The target was a response regulatory domain-containing protein from unclassified Chloroflexota.

Target sequence: MVSLFLFWVEMRVVVFTGSRELSQNISLVLKMRWPELSLIEVSEAREAIELIHRQSPHVVILHFHPDAGDCPDLISQIRSFSDVPIIVLSKSQDVMDKVRVLEMGADDWIDPSSVPMEFIAKVNAILRRCPPTIITPSPLSSVAD

Starting minibinder: QLSREEKRELLKKFKKNHDDLKKQIEKRIKKYKSNPDPDNKKQLKWMLELYEYFTEEHELILKELQEQ

In silico complex, binder last:
């Protein structure tokens, strides 16, 4: 348990949101677990696509509002070129919203009003599934396939 | 497997971030006292939960350093 805390030295995150407060809270939570955090906030889908392509983030976090912007199209666009882990943050209580984003290719869904440690646990679980990004600062991480 | 030196550098950064969170909480408490709105209260509670969780992890990290 304790040794998992020291698992990472560097973490790159892209956050798609129009909320400065949400972005700051994500940064605050992730810094406690990953002290070397690089987080970029974007509010435009085109910029998000460019950053994901250029920066190769370890995780992409998408803030979904059912009545504002719809992020399923953005998820589909990301999946056309990347397997990057995607976590959706949404307060929506509509189960069909959750089903839709997962079907479009999101890896998980988190209610941002939950305890902050749930977010850390879900990020850890996703990163464990993708070990070459976590384990290798080494340049020769040509993973099998 | 991080080296012993790499572990120490991470623990220093962890402690700094934990201390910085405490300072932000203290600042938010002052803000809440002068303007007690529900959003300040909700954010303060969220920050306290985060701080308390990593206080326990900090104690475990200090014990690990003593093994060295």
């Amino acid at each position: 348990m304790v040794s998992l805390f020291l698992f990472w030295v560097e973490m790159r995150v892209v956050v798609f949101t129009g909320s400065r407060e949400l972005s700051q809270n994500i940064s605050l939570v992730l810094k406690m677990r990953w002290p070397e955090l690089s987080l970029i906030e974007v509010s435009e889908a085109r910029e998000a696509i460019e950053l994901i392509h250029r920066q190769s983030p370890h995780v992409v976090i998408l803030h979904f509002h059912p009545d504002a912007g719809d992020c399923p199209d953005l998820i589909s666009q990301i999946r056309s070129f990347s397997d990057v882990p995607i976590i959706v943050l949404s307060k929506s209580q509509d189960v069909m919203d959750k089903v839709r984003v997962l079907e479009m290719g999101a890896d998980d869904w988190i209610d941002p009003s939950s305890v902050p440690m749930e977010f850390i646990a879900k990020v850890n679980a996703i990163l464990r599934r993708c070990p070459p990004t976590i384990i290798t600062p080494s340049p020769l991480s040509s993973v099998a396939d | 497997q991080l080296s012993r030196e790499e572990k120490r550098e991470l623990l220093k950064k962890f402690k700094k971030n934990h201390d910085d969170l405490k300072k932000q909480i203290e600042k938010r408490i002052k803000k809440y006292k002068s303007n007690p709105d529900p959003d300040n209260k909700k954010q303060l509670k969220w920050m306290l939960e985060l701080y308390e969780y990593f206080t326990e992890e900090h104690e475990l990290i200090l014990k690990e350093l003593q093994e060295q």

Every structure and binding outcome here came from prediction, not measurement.

In the first trial, Leu10 to Met, Lys13 to Glu, Leu21 to Ala and Leu50 to Phe appeared highly detrimental to predicted binding. No reliable complex emerged. The binder's Lys13 had formed a salt bridge with target Glu36, which a glutamate could repel. Its Leu50 had nestled among target Leu28, Val29, Met32 and Pro116, where a ring might not fit.

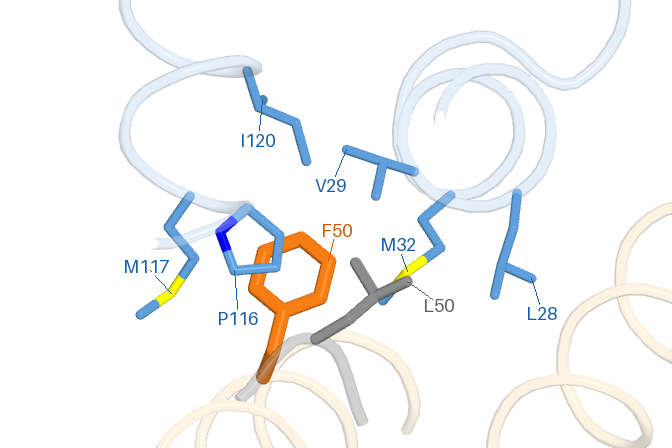
Leu50 to Phe near target Leu28, Val29, Met32 and Pro116, with the old side chain gray, the new orange and the target blue. Dashes in these pictures mark polar contacts in a single prediction; the text follows the consensus of the predictions, so the two can differ.

Next came Leu10 to Met with Leu60 to Ile: no change in predicted binding. In the binder's first helix, Met10 settled against target Trp8, which leucine had only grazed. In its second, position 60 lost a faint touch on target Val2. Neither replacement was kept.

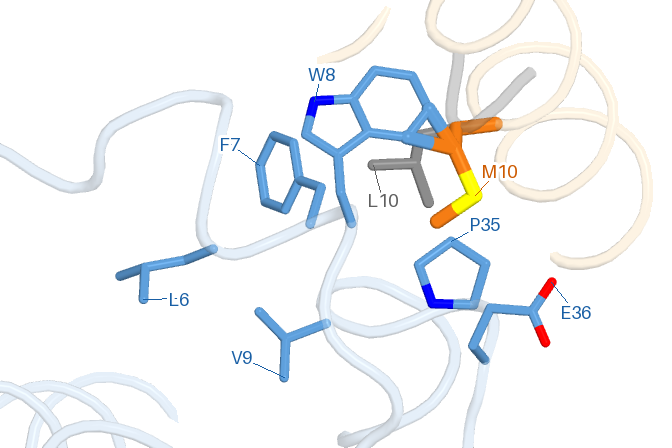
Leu10 to Met near target Trp8 and Pro35.

Leu10 to Ile, alone, had no effect on the modelled interaction. Isoleucine traded glancing contacts with target Trp8 and Pro35 for packing against Phe7, suggesting some tolerance among similar hydrophobic residues. The starting sequence remained the working design.

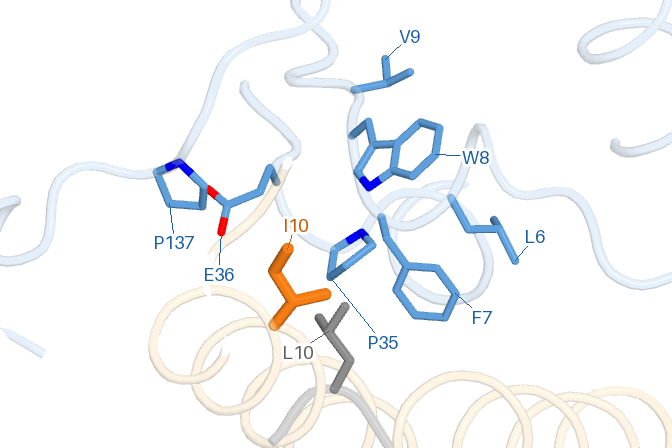
Leu10 to Ile near target Phe7, Trp8 and Pro35.

With Lys13 to Trp and Leu21 to Met installed, the binder was predicted to be inferior. Trp13 still met target Pro35 but could not form the Glu36 salt bridge, while Met21 moved from target Leu28 to Lys31 and Met32. The binder shifted, and its Asn17 lost a hydrogen bond to the target's Lys31 backbone. Those polar losses may have outweighed the new contacts.

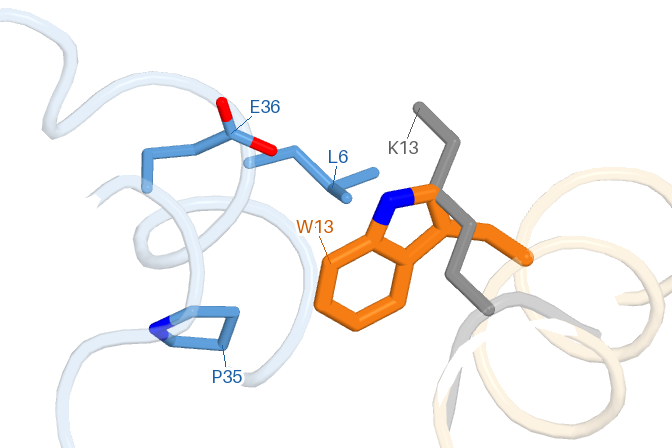
Lys13 to Trp near target Pro35 and Glu36, with the old binder laid onto the new pose.

In silico, the Glu57 to Phe variant's affinity improved, and it became the working design. The glutamate had brushed target Val2, yet the new ring on the second helix found no steady partner. The binder repositioned, bringing its Leu2 against target Phe5 and its Asn17 against Pro35, while other packing was lost. Removing a charge near a hydrophobic surface may have helped, but the contacts did not explain the gain.

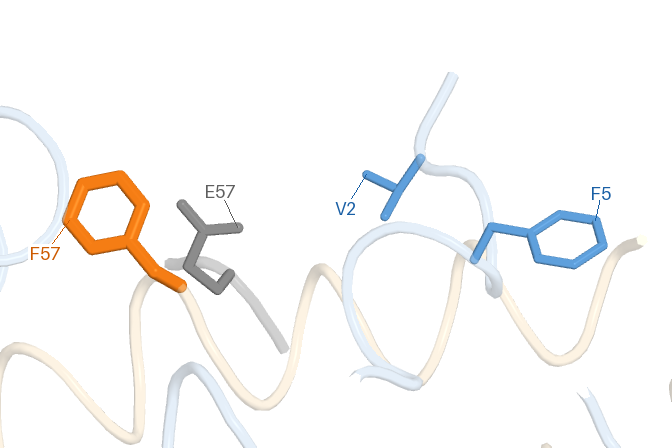
Glu57 to Phe near target Val2 and Phe5.

Leu2 to Ile, Lys13 to Leu, Asn17 to His and Arg28 to Lys together appeared beneficial to predicted binding, and all were carried forward. In another shifted pose, Ile2 let go of target Phe5, while Leu13 kept Trp8 and reached Pro137, Pro139 and Leu140. His17 preserved the hydrogen bond to the target's Lys31 backbone and added packing there. Lys28 retained arginine's links to target Glu21 and Asn25, adding Gln24 and Leu28. No single replacement could claim the credit.

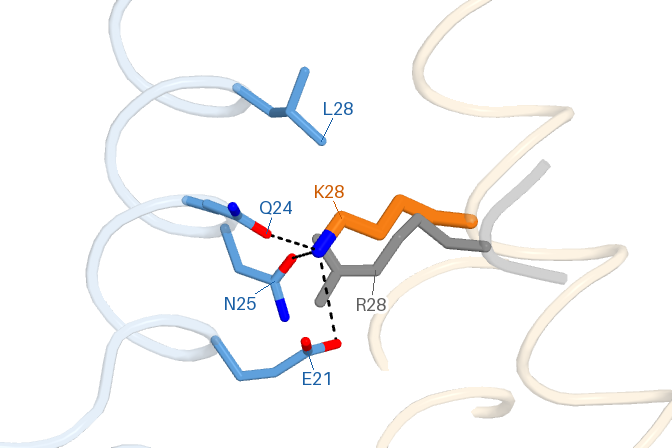
Arg28 to Lys near target Glu21, Gln24, Asn25 and Leu28.

Then came Lys7 to Ile, Leu10 to Ile, Leu11 to Val and Phe57 to Tyr: a worse binder, by prediction. Binder positions 7 and 11 had no steady contacts before or after. Ile10 left target Trp8 and Leu140 for Val9, and Tyr57 met Arg33 as the pose moved. The β-branched newcomers, which suit helices less well, may have unsettled the first helix.

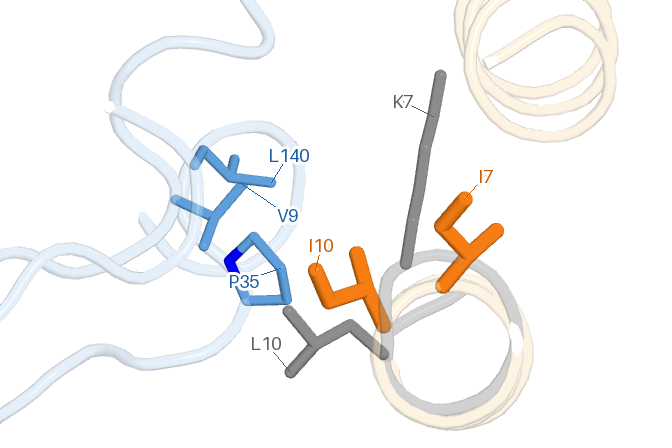
Leu10 to Ile and Lys7 to Ile near target Val9, Pro35 and Leu140, with the old binder laid onto the new pose.

Leu13 to Glu with Glu64 to Thr was computed to be unfavorable. Glu13 gave up all of leucine's packing, including target Trp8, and Thr64 lost a marginal contact with target Met1. An acid plausibly suited neither that hydrophobic patch nor the target's Glu36.

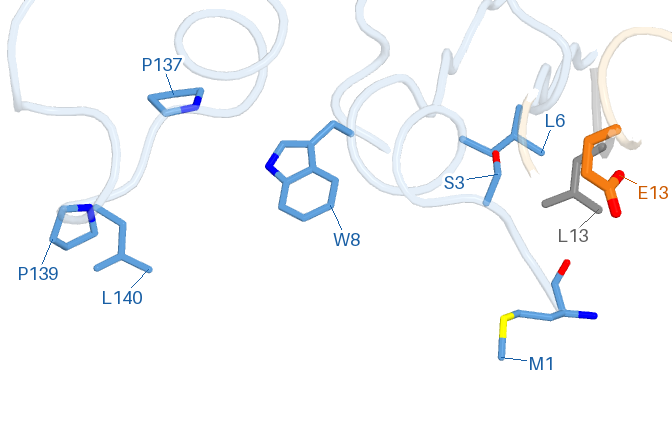
Leu13 to Glu near target Trp8, Pro137, Pro139 and Leu140.

With Leu13 to Arg and Leu65 to Ile installed, the binder was predicted to be superior, and became the working design. Arg13 released the target's C-terminal stretch but held Trp8 and restored the Glu36 salt bridge, a combination suited to its long stem and charged tip. Near the end of the second helix, Ile65 reached target Leu4, where leucine had made no steady contact. Either could have contributed.

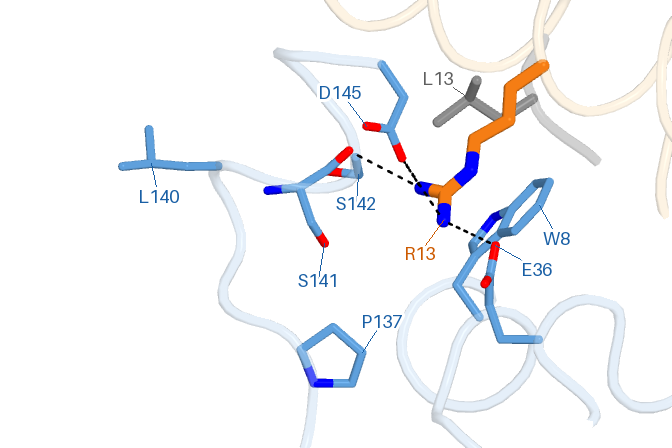
Leu13 to Arg near target Trp8 and Glu36.

In silico, affinity declined sharply with Leu10 to Tyr, Arg13 to Lys, Glu49 to Ile and Glu64 to Asp. Tyr10 hydrogen-bonded to the target's Arg33 backbone, and Ile49 added Met117 to its Pro116 contact. Lys13 kept the salt bridge but left target Trp8, and the shorter Asp64 lost Leu4. The pose shifted, breaking binder His17's bond to target Lys31. The new contacts apparently did not compensate.

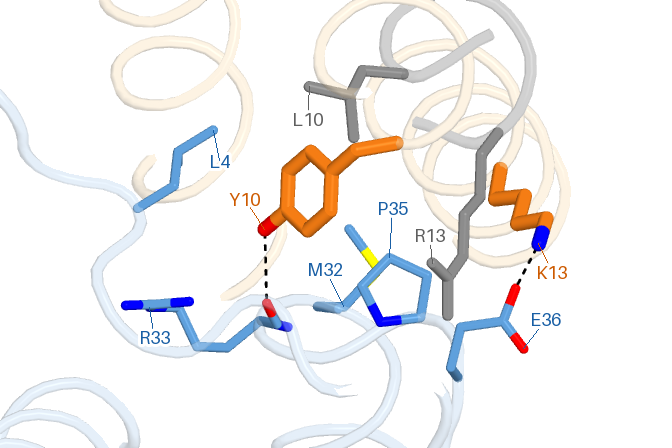
Leu10 to Tyr and Arg13 to Lys near target Arg33, Pro35 and Glu36, with the old binder laid onto the new pose.

Lys28 to Asn, Trp46 to Ile, Met47 to Ser and Glu49 to Tyr appeared severely detrimental in the model, which gave no dependable pose. The binder's Trp46 had covered target Asn25, Val29 and Pro116 and hydrogen-bonded to the Ser114 backbone, a bond isoleucine's side chain cannot make. Asn28 lacked the charge to pair with target Glu21, and Ser47 lacked methionine's reach toward Leu28.

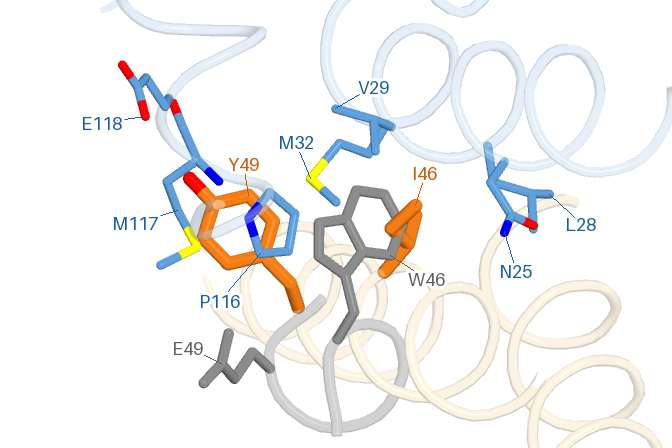
Trp46 to Ile and Glu49 to Tyr near target Asn25, Val29 and Pro116, with the variant laid onto the earlier pose.

Next were Leu21 to Asn and Ile65 to Thr: a much worse binder, as modelled. Asn21 gained a hydrogen bond to the target's Lys31 backbone but abandoned Leu28 and Met32. Thr65 lost target Leu4, as did binder Glu64 and Gln68. Polar side chains seemed poor substitutes on these hydrophobic surfaces, though their effects were not separated.

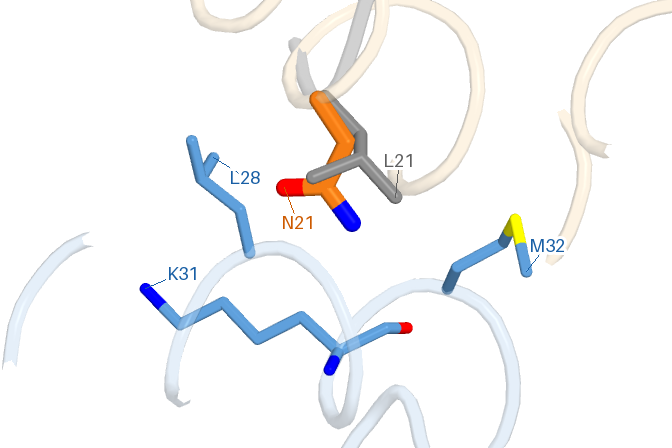
Leu21 to Asn near target Leu28, Lys31 and Met32.

Glu49 to Leu with Leu50 to Ala had no predicted effect and was not kept. Both positions still touched target Pro116, but alanine lost Leu28, Val29 and Met32. Binder Ile25 newly met target Met32 and, with the more hydrophobic Leu49, may have offset the loss.

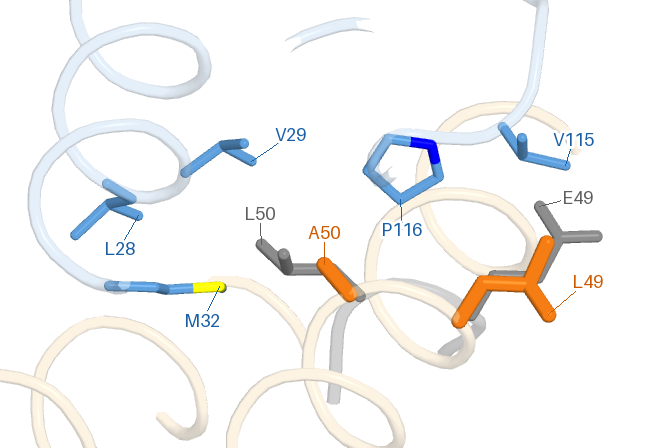
Leu50 to Ala and Glu49 to Leu near target Leu28, Val29, Met32 and Pro116.

With only Phe54 to Tyr installed, the binder was predicted to be far inferior. The ring still rested on target Met32, but binder His58, one helical turn away, lost its hydrogen bond to that residue's backbone. The added hydroxyl may have crowded the site or been buried without a partner.

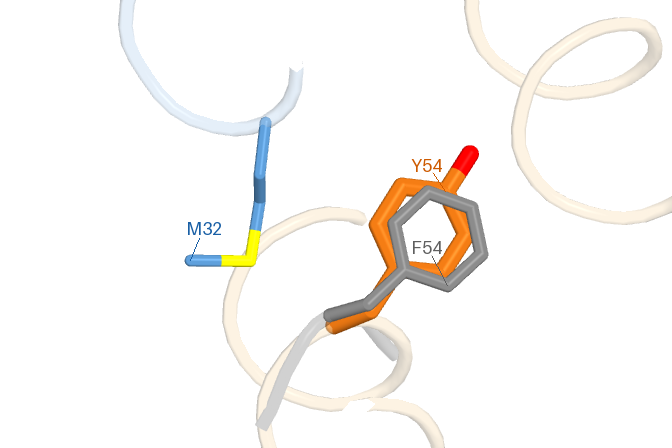
Phe54 to Tyr beside target Met32.

In silico, affinity fell steeply with Glu6 to Leu, Arg13 to Tyr, Met47 to Ile and Ile61 to Thr, leaving no trustworthy complex. Binder Glu6 had made no steady contact, but Arg13 had paired with target Glu36, Met47 had touched Leu28, and Ile61 had lain against Phe7. Losing charge at 13 and hydrophobic bulk at 61 were plausible causes.

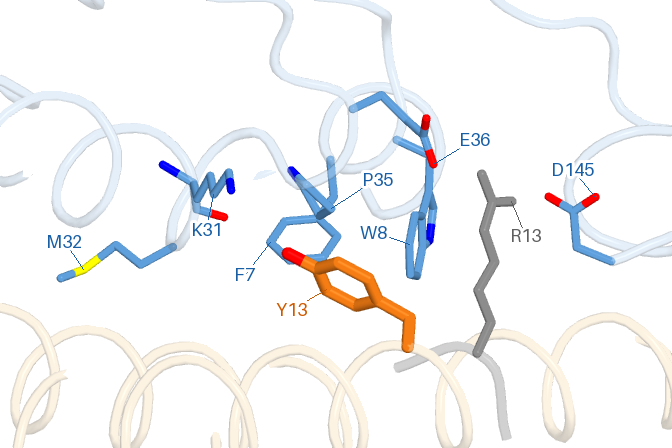
Arg13 to Tyr near target Trp8 and Glu36, with the variant laid onto the earlier pose.

Glu6 to Ile, Trp46 to Val, Leu50 to Arg and Glu64 to Val appeared strongly detrimental to predicted binding, again without a reliable pose. Valine could hardly span the surface binder Trp46 had covered, and Arg50 would bring a charge to the hydrophobic patch around target Val29 and Met32. Either might have sufficed.

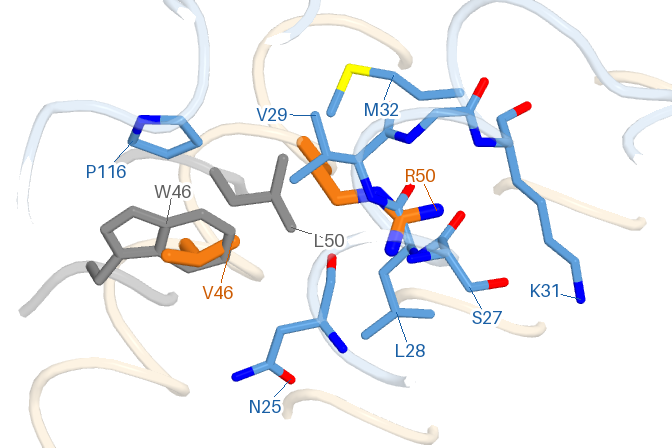
Leu50 to Arg and Trp46 to Val near target Asn25, Val29, Met32 and Pro116, with the variant laid onto the earlier pose.

The best design was therefore the one from the ninth trial, carrying Leu2 to Ile, Lys13 to Arg, Asn17 to His, Arg28 to Lys, Glu57 to Phe and Leu65 to Ile. Its interface was confidently modelled, and its predicted binding was far better than at the start.

Final sequence: QISREEKRELLKRFKKHHDDLKKQIEKKIKKYKSNPDPDNKKQLKWMLELYEYFTEFHELILKEIQEQ

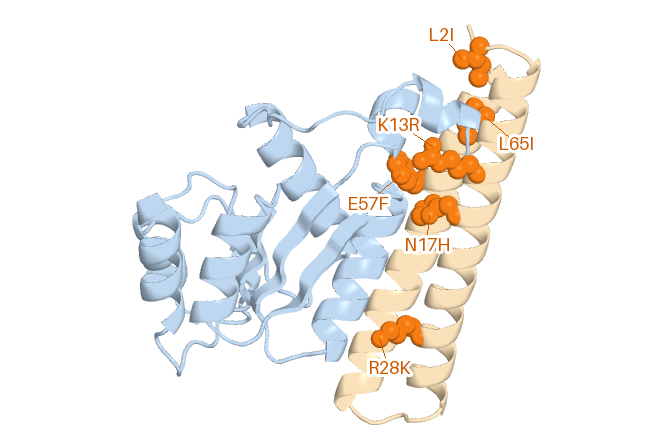
The final complex, with the target pale blue, the binder pale orange and the changed side chains as orange spheres.

Overall, the predictions favored hydrophobic cover for the target's Leu28, Val29, Met32 and Pro116, supplied by binder Leu21, Trp46, Met47, Leu50 and Phe54. They also favored extending it with Phe57, which ultimately met target Val2, Phe7, Met32 and Arg33, and with Ile61 and Ile65 against Phe7 and Leu4. Around that core, they favored long, positive side chains at binder positions 13 and 28, facing target Glu36 and Glu21, and histidines at 17 and 58 bonding to the target's Lys31 and Met32 backbone.

The clearest thing to avoid was tyrosine at binder position 54. On weaker evidence from grouped replacements, the predictions also disfavored an acid or aromatic at 13, a smaller residue at 46, a ring or charge at 50, and polar residues at 21, 61 and 65.